How does an antibody grip a surface that mixes acids, bases and small hydrophobic groups? This site on YhjQ, a bacterial cysteine-rich protein, presents all three across helices and a connecting loop. Covering a charged group displaces its water, a cost that a suitable partner can repay.

Target sequence: MKSMSCIEACQKCAVACQHCLYQMAGMKSSNDCPKCCIECVDLCEQCVRAMVRESRFASRICGLCADACDWCADQCGQHDHEHCQKCAAACRACAKECRQMATAA

Starting antibody Fv: VH: QVQLVQSGAEVKKPGASVKVSCKASGYTFTSYGIHWVRQAPGQGLEWMGWIKPGDGETNYAQKVQGRVTMTADTSTSTAYMDLRSLRSDDTAVYYCARLSVDYYKAVWGQGTTVTVSS VL: DIVMTQTPLSLSVTPGQPASISCKSSQSLEEFPGIILFYWYLQKPGQPPQLLIYEVSNRASGVPDRFSGSGSGTDFTLKISRVEAEDVGIYYCMQSGDDLRTFGQGTKVEIK

The predicted pose of the binder on its target:
Amino acid sequence: MKSMSCIEACQKCAVACQHCLYQMAGMKSSNDCPKCCIECVDLCEQCVRAMVRESRFASRICGLCADACDWCADQCGQHDHEHCQKCAAACRACAKECRQMATAA
Amino acid sequence: QVQLVQSGAEVKKPGASVKVSCKASGYTFTSYGIHWVRQAPGQGLEWMGWIKPGDGETNYAQKVQGRVTMTADTSTSTAYMDLRSLRSDDTAVYYCARLSVDYYKAVWGQGTTVTVSS
Amino acid sequence: DIVMTQTPLSLSVTPGQPASISCKSSQSLEEFPGIILFYWYLQKPGQPPQLLIYEVSNRASGVPDRFSGSGSGTDFTLKISRVEAEDVGIYYCMQSGDDLRTFGQGTKVEIK
């Protein structure tokens, strides 16, 4: 199934963003990293559900998810901690996969 | 364009200290960490640590822990690496680098040669 | 502490021929959630290092497609499909998955 790579990327991204968010709990953030992690978790999980359901909205949900992941990769990639770097890398991979799904109509 | 420009070469005696500067331009200085990496003559690259200029957070490699202090002056967009109690095996080229990838690409300073000899 | 071991340490290549460099980590870089922070750098003579490959297999901007990276777990490979004169220098692998940055010892690539 061609969407399986996008599903896996979204699952990894949701896990990485949730872990990053938890590691940042109790810390002051100098940028939007905590906020983008929250949004990415929600959208990545919704992308997985939409793709598995073959939802008529899957393409548009993936498009929004890709935008959120680009934002999160930029914000989390600014931090040098391991959990931030892993989150940024996961978001880069997810945005790429989701954008392909969004344009496949 | 993103640039990191380092201070000039230094010659020091054992037991002295050296402070290398790294002036950043072309980006928001407080948004990214500055890493320091050194290279002894004929040897490979050795990571020394990083500083986040915005909040002053640092992370040092164990080998230099206790002898190194990394600082940043946000008013001049300049990072500093201060290495104390110099030994002959601290002779190296010292690089500052922004190691973030993708959106701004990794950028390295030109290197600063520090020679420690009696 | 993760140790990165490169082989070979020196490589002499006829122009136009392929080259392959191996980098092994002392423990798996494949951690939860399966994201690998692994990189290749090239240091040309007299220059600071420059990024070639990020996150295992992605070429940095401006890097020719004759360079490719692959690997997982503890074993990573950089391949150059046809070595050119401008590829001379020292190649370093680097990992950052343990909140530190660890370079391999370097592989010097020369033209025969």

H: and L: mark the binder's heavy and light chains, unprefixed residues belong to the target, and numbering is sequential along each chain. All structures and outcomes here come from computation rather than measurement. Each design modifies the running best, initially the starting antibody.

## Design 1

Q: L:Leu37 in CDR-L1 rests against Gln85 and Lys86, while H:Ser100 grazes Gly77 and L:Gly34 grazes Lys12. What does H:S100T + L:G34P + L:L37G do?

A: Predicted affinity decreases sharply, and no reliable complex emerges. Lost leucine packing or a reshaped loop could be responsible.

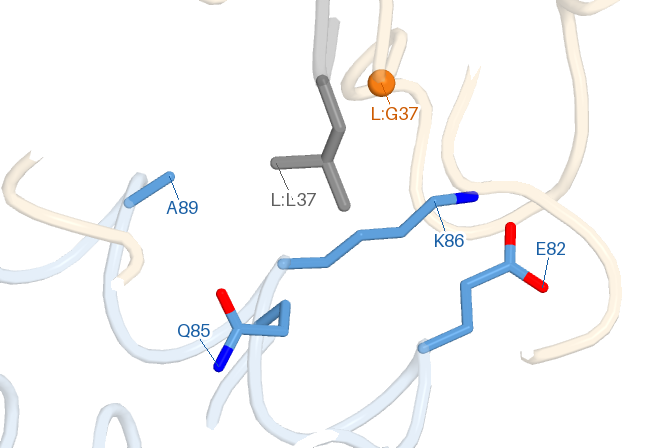
L:L37G near Gln85 and Lys86, with the old side chain gray, the new one orange and target residues blue. These views use one predicted model apiece and draw its polar contacts as dashes; the text counts only contacts that most of the models share.

## Design 2

Q: H:Lys52 in CDR-H2 hydrogen-bonds to His79. What happens when H:K52D reverses its charge?

A: Predicted affinity is about unchanged, and the swap is not kept. The aspartate only brushes His79, and L:Asp99 loses its packing against Glu82, so neither original contact seems essential.

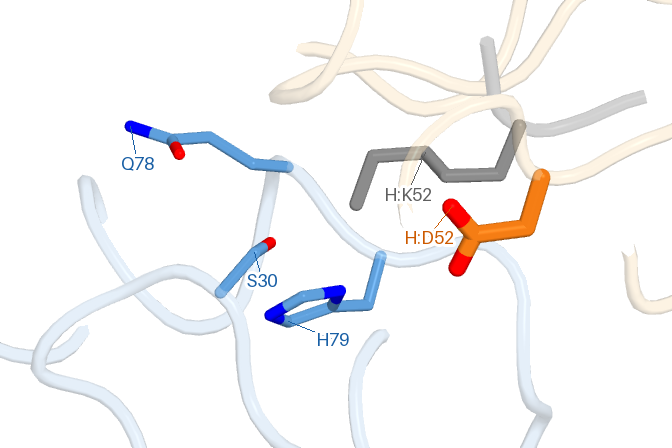
H:K52D beside Ser30, Gln78 and His79.

## Design 3

Q: H:Tyr32 lies against Gln78, H:Tyr103 against Asp74, and L:Leu37 against Gln85 and Lys86. How does H:Y32P + H:Y103L + L:L37F fare?

A: It is predicted to bind far more weakly and cannot be placed with confidence. Packing residues in three loops change together, so the cause is unclear.

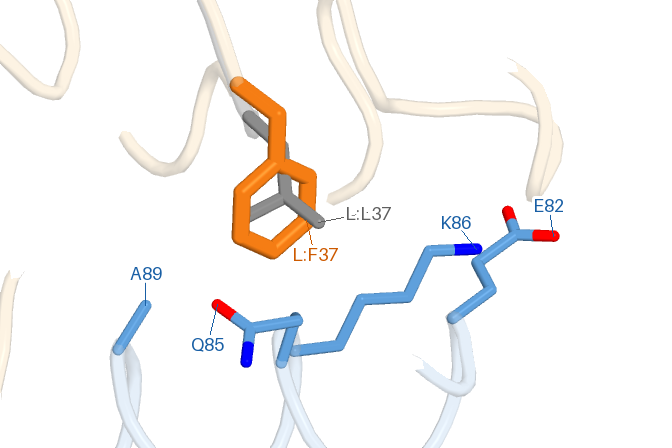
L:L37F among Glu82, Gln85, Lys86 and Ala89.

## Design 4

Q: H:Glu57 hydrogen-bonds to His81, while L:Arg101 forms a salt bridge with Asp80 and bonds to its backbone. What comes of H:E57Q + L:R101N?

A: The modelled interaction gets much weaker, with no dependable pose. Amides can hydrogen-bond, but they lack charge, and asparagine may not reach the target's loop.

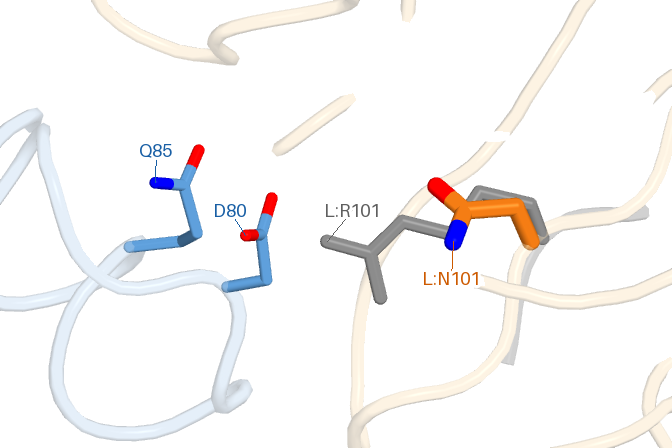
L:R101N laid onto the earlier design's pose, near Asp80 and Gln85.

## Design 5

Q: In CDR-H1, H:Tyr32 contacts Gln78, and H:Gly33 skims Gln78 and Asp80. What if H:Y32A + H:G33Y shifts the ring by one position?

A: Predicted affinity increases, making this the running best. H:Ala32 has no steady partner, but H:Tyr33 covers Gln78, His79 and Asp80, and H:Lys105 gains a salt bridge to Asp74. These gains may outweigh losing the H:Lys52 bond to His79, along with H:Trp50's packing and L:Arg101's salt bridge at Asp80.

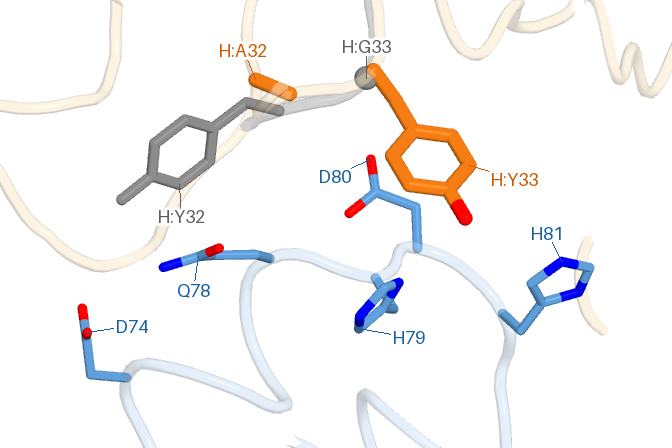
H:Y32A + H:G33Y near Gln78, His79 and Asp80.

## Design 6

Q: H:Val101 meets Arg92, L:Phe32 covers Val15 and His19, and L:Gly34 grazes Lys12. What follows from H:V101E + L:F32E + L:G34Y?

A: The combination is predicted to impair binding severely, leaving the geometry uncertain. A carboxylate facing hydrophobic Val15 is one plausible cost.

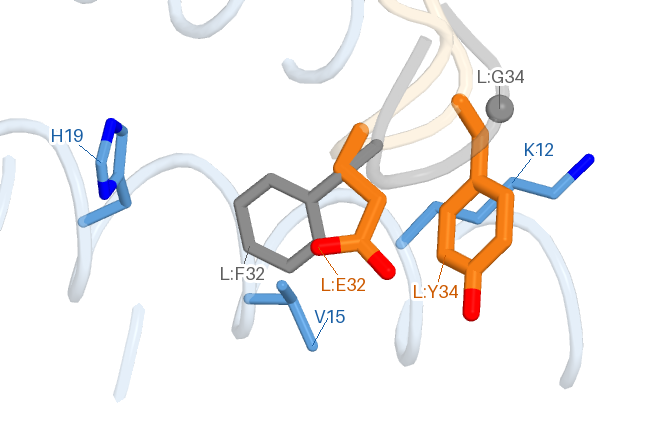
L:F32E + L:G34Y near Lys12, Val15 and His19.

## Design 7

Q: H:Tyr33 spans Gln78 to Asp80, L:Asp98 has no steady contact, and L:Asp99 touches Glu82 and bonds to its backbone. What about H:Y33F + L:D98E + L:D99T?

A: Predicted affinity decreases greatly, without a trustworthy pose. The tyrosine hydroxyl or the backbone bond may matter, but this design cannot separate them.

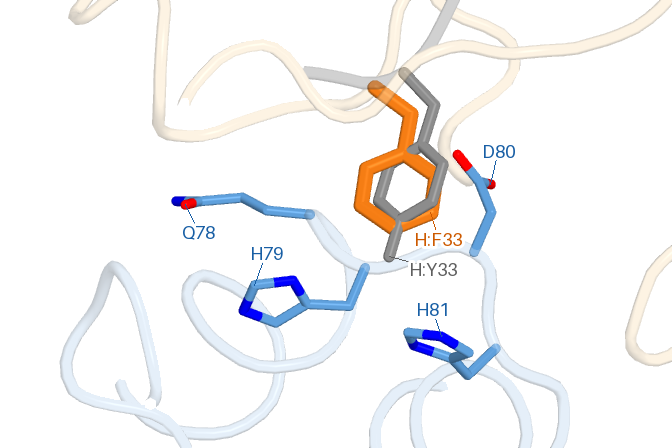
H:Y33F beside Gln78, His79, Asp80 and His81.

## Design 8

Q: H:Y33I + L:E55Y replaces that same ring and a CDR-L2 acid that touches Ala89 and pairs with Arg92. Which way does the prediction move?

A: The modelled interaction gets far weaker, and the placement is unreliable. Tyrosine cannot form the salt bridge, and branched isoleucine may fit the loop less well than a flat ring.

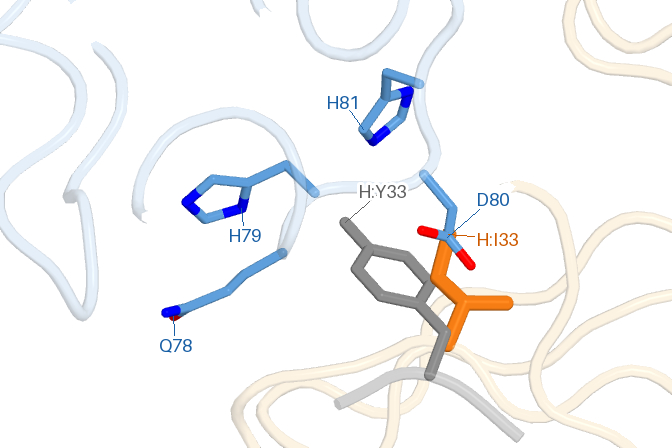
H:Y33I laid onto the earlier design's pose, beside Gln78 through His81.

## Design 9

Q: H:Asp55 in CDR-H2 makes no consistent target contact. What does H:D55S do?

A: It is predicted to bind much more weakly, with no convincing pose. The contacts do not explain this.

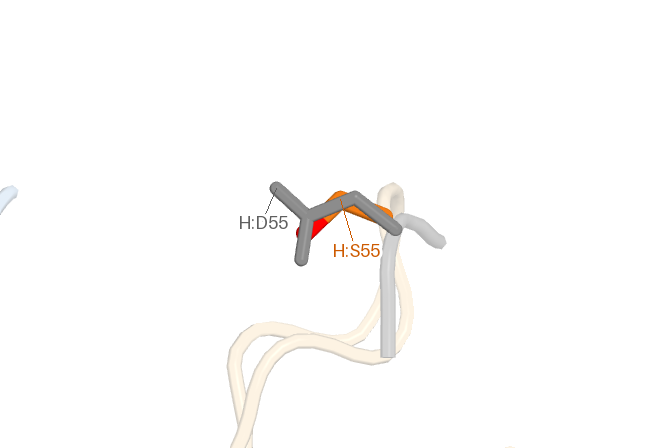
H:D55S, with no target residue close enough to draw.

## Design 10

Q: L:Asp99 in CDR-L3 sits against Glu82 and hydrogen-bonds to its backbone. How does L:D99W compare?

A: Predicted affinity decreases steeply, and the complex is poorly defined. Tryptophan's side chain cannot accept a hydrogen bond as aspartate's does, and it may crowd the site.

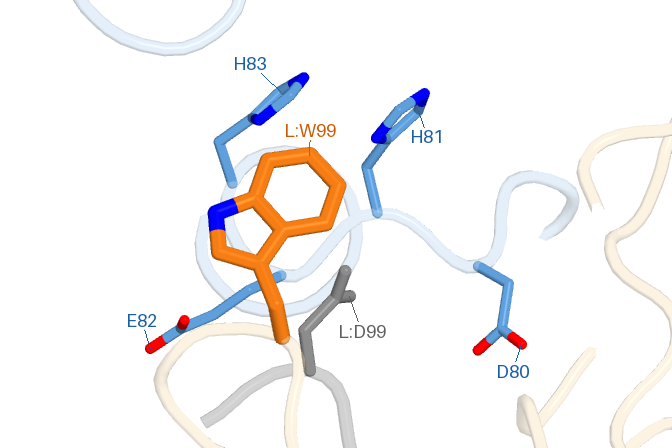
L:D99W near Asp80, His81, Glu82 and His83.

## Design 11

Q: L:Phe32 contacts Val15 and His19, and L:Pro33 contacts Val15 and Ala16. What is the effect of L:F32Y + L:P33I?

A: The pair is predicted to impair binding. Both residues keep Val15 but lose their other partners, and the H:Lys105 salt bridge disappears. Despite new light-chain contacts elsewhere, the original pair seems to fit this helix better.

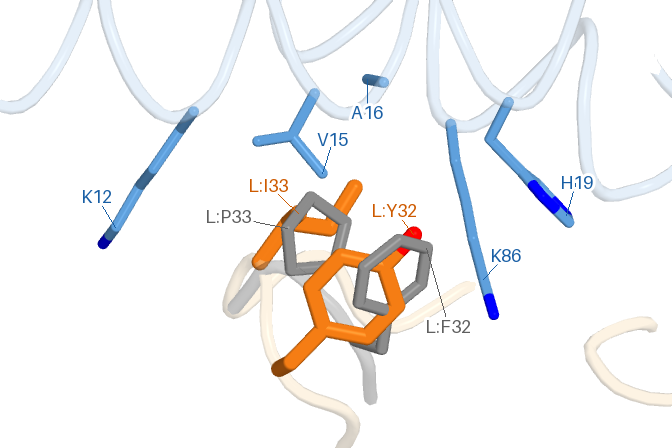
L:F32Y + L:P33I near Val15, Ala16 and His19.

## Design 12

Q: L:F32N + L:P33T + L:R101Y makes that Val15-facing pair more polar and replaces the arginine bonded to Asp80's backbone. What results?

A: The modelled interaction gets much weaker. L:Tyr101 keeps the backbone bond, but L:Asn32 loses steady contact and L:Thr33 only skims Lys12 and Val15. Lost hydrophobic packing probably contributes.

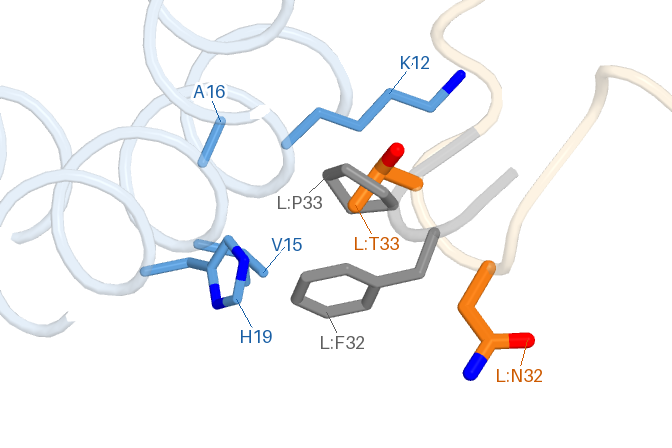
L:F32N + L:P33T near Lys12, Val15, Ala16 and His19.

## Design 13

Q: L:Gly34 in CDR-L1 scarcely reaches Lys12. What does L:G34D bring?

A: The design is predicted to bind more tightly and becomes the running best. L:Asp34 lies against Lys12 in a salt bridge, and L:Glu30 now pairs with Lys86, though it also nears Glu82. Matching these lysines likely outweighs some lost packing at Val15, Ala90 and Arg92.

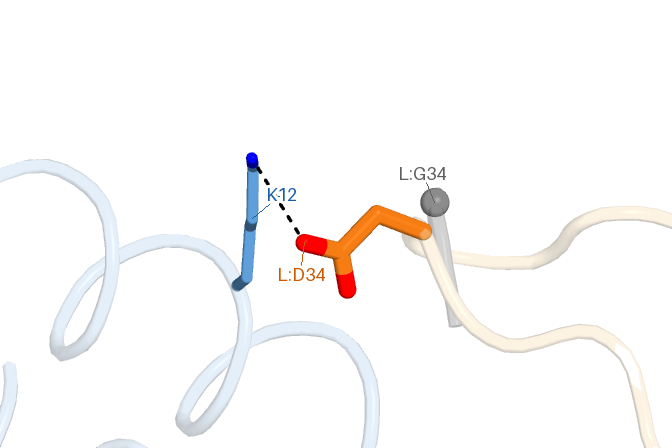
L:G34D beside Lys12.

## Design 14

Q: H:Trp50 touches His81, L:Asp34 pairs with Lys12, and L:Arg101 bonds to Asp80's backbone. How does H:W50N + L:D34E + L:R101I fare?

A: Predicted affinity decreases sharply, with no reliable pose. Glutamate keeps the charge, so the lost ring and hydrogen-bond donor seem likelier causes, though no swap is isolated.

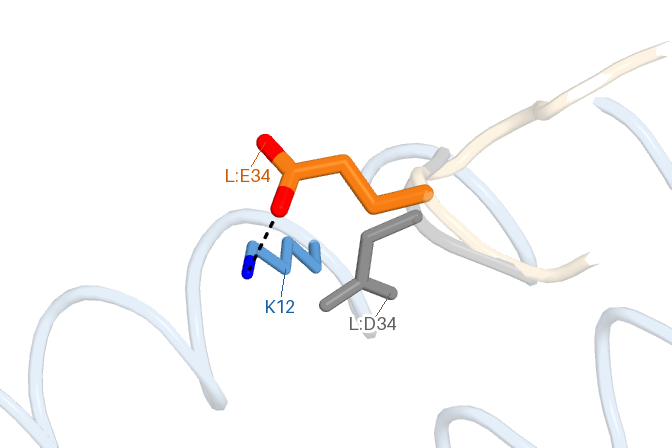
L:D34E beside Lys12.

## Design 15

Q: L:Glu30 pairs with Lys86 near Glu82, while L:Glu31 brushes Lys86 and H:Leu99 brushes Asp80. What comes of H:L99Y + L:E30R + L:E31D?

A: It is predicted to bind far more weakly. L:Arg30 pairs with Glu82, while the other two positions still make only glancing contact. CDR-L1 gains backbone bonds to Lys86, but losing the salt bridges to Lys86 and Asp74 may cost more.

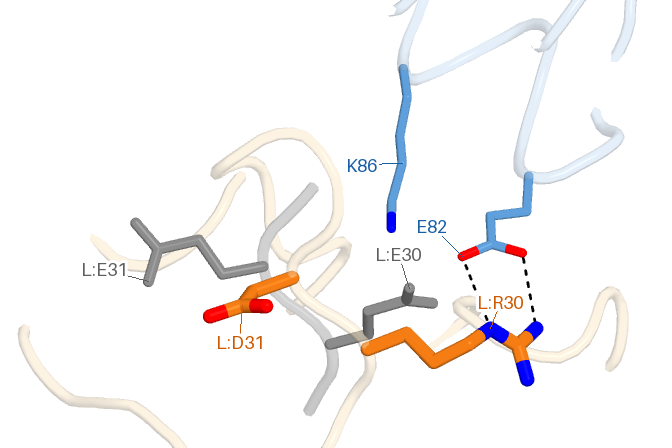
L:E30R + L:E31D near Glu82 and Lys86.

## Design 16

Q: H:Tyr33 covers His79 and Asp80, H:Asp55 has no steady partner, and L:Gly97 grazes Glu82. What about H:Y33S + H:D55S + L:G97E?

A: Predicted affinity decreases. H:Ser33 hydrogen-bonds to Asp80 but leaves His79, and L:Glu97 and L:Asp98 sit near like-charged Glu82. Either effect could contribute. H:Ser55 still lacks a partner, yet here the complex keeps a defined pose, unlike in Design 9.

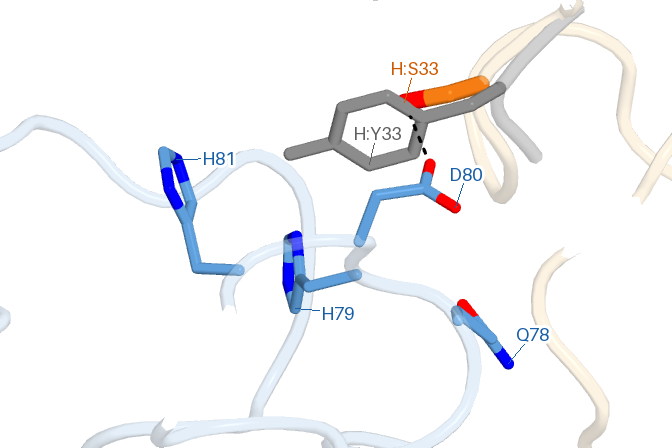
H:Y33S beside Gln78, His79, Asp80 and His81.

## Design 17

Q: H:D55T + L:Y54E changes that unpartnered aspartate and a framework tyrosine that skims Arg92. What happens?

A: The modelled interaction gets far weaker. H:Thr55 just reaches Lys28 and Ser30, L:Glu54 finds no steady partner, and Asp74 trades its H:Lys105 salt bridge for H:Tyr103 packing. These shifts hardly explain so large a change.

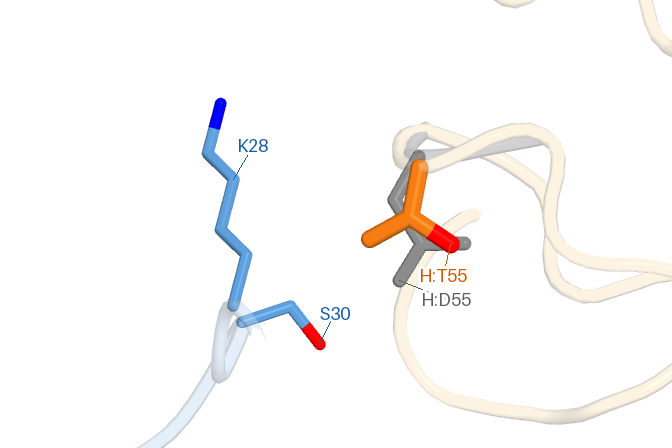
H:D55T near Lys28 and Ser30.

## Design 18

Q: H:Ala32 grazes Gln78, H:Asp102 in CDR-H3 currently has no steady contact, and L:Gly97 grazes Glu82. What does H:A32Y + H:D102V + L:G97E do?

A: It is predicted to improve binding, and all three swaps are kept. H:Tyr32 rests on Gln78 and H:Val102 on Gly77, whose lack of a side chain allows close approach. H:Tyr33 now bonds to His81, H:Ser100 bonds to Gly77's backbone, and H:Tyr104 meets Arg92. Together these may offset losing the Asp74 salt bridge and placing L:Glu97 near Glu82.

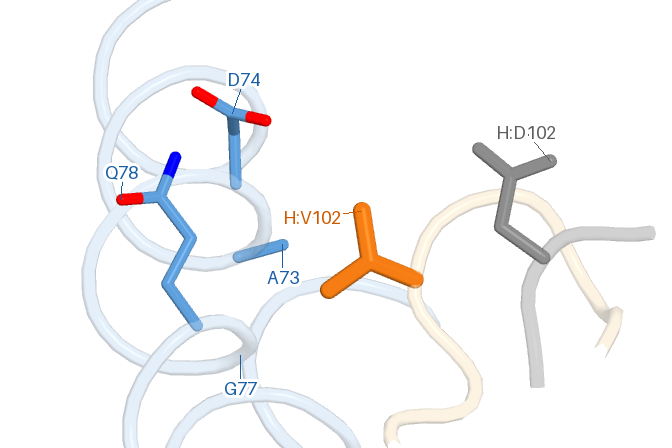
H:D102V near Ala73, Asp74, Gly77 and Gln78.

## What the predictions favor

Design 18 is the overall best, predicted to bind far more tightly than the start. Its net changes are H:G33Y + H:D102V + L:G34D + L:G97E.

Final sequence: VH: QVQLVQSGAEVKKPGASVKVSCKASGYTFTSYYIHWVRQAPGQGLEWMGWIKPGDGETNYAQKVQGRVTMTADTSTSTAYMDLRSLRSDDTAVYYCARLSVVYYKAVWGQGTTVTVSS VL: DIVMTQTPLSLSVTPGQPASISCKSSQSLEEFPDIILFYWYLQKPGQPPQLLIYEVSNRASGVPDRFSGSGSGTDFTLKISRVEAEDVGIYYCMQSEDDLRTFGQGTKVEIK

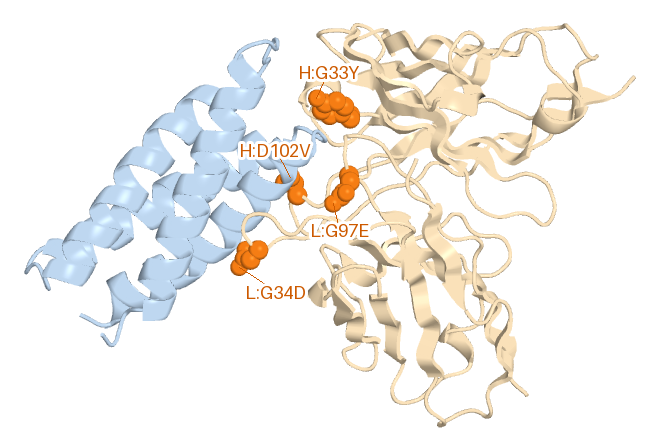
The final complex, with the target pale blue, the binder pale orange and side chains that differ from the start as orange spheres.

Around Gly77 to His81, the predictions favor broad packing from H:Tyr32, H:Tyr33, H:Trp50 and H:Val102, although that evidence comes from combined swaps. Polar H:His35, H:Glu57, L:Asp99 and L:Arg101 supply hydrogen bonds from Asp80 to Glu82.

On the helices, they favor nonpolar L:Phe32 and L:Pro33 over Val15 and Ala16, and L:Ile35 and L:Leu37 along Lys86. Acids belong opposite the bases: L:Asp34 at Lys12, supported by a single swap, along with L:Glu30 at Lys86 and L:Glu55 at Arg92.

They disfavor tryptophan in place of L:Asp99, and combinations that strip aromatic packing or put polar residues over Val15. They also favor keeping H:Asp55, even though it has no steady contact with the target.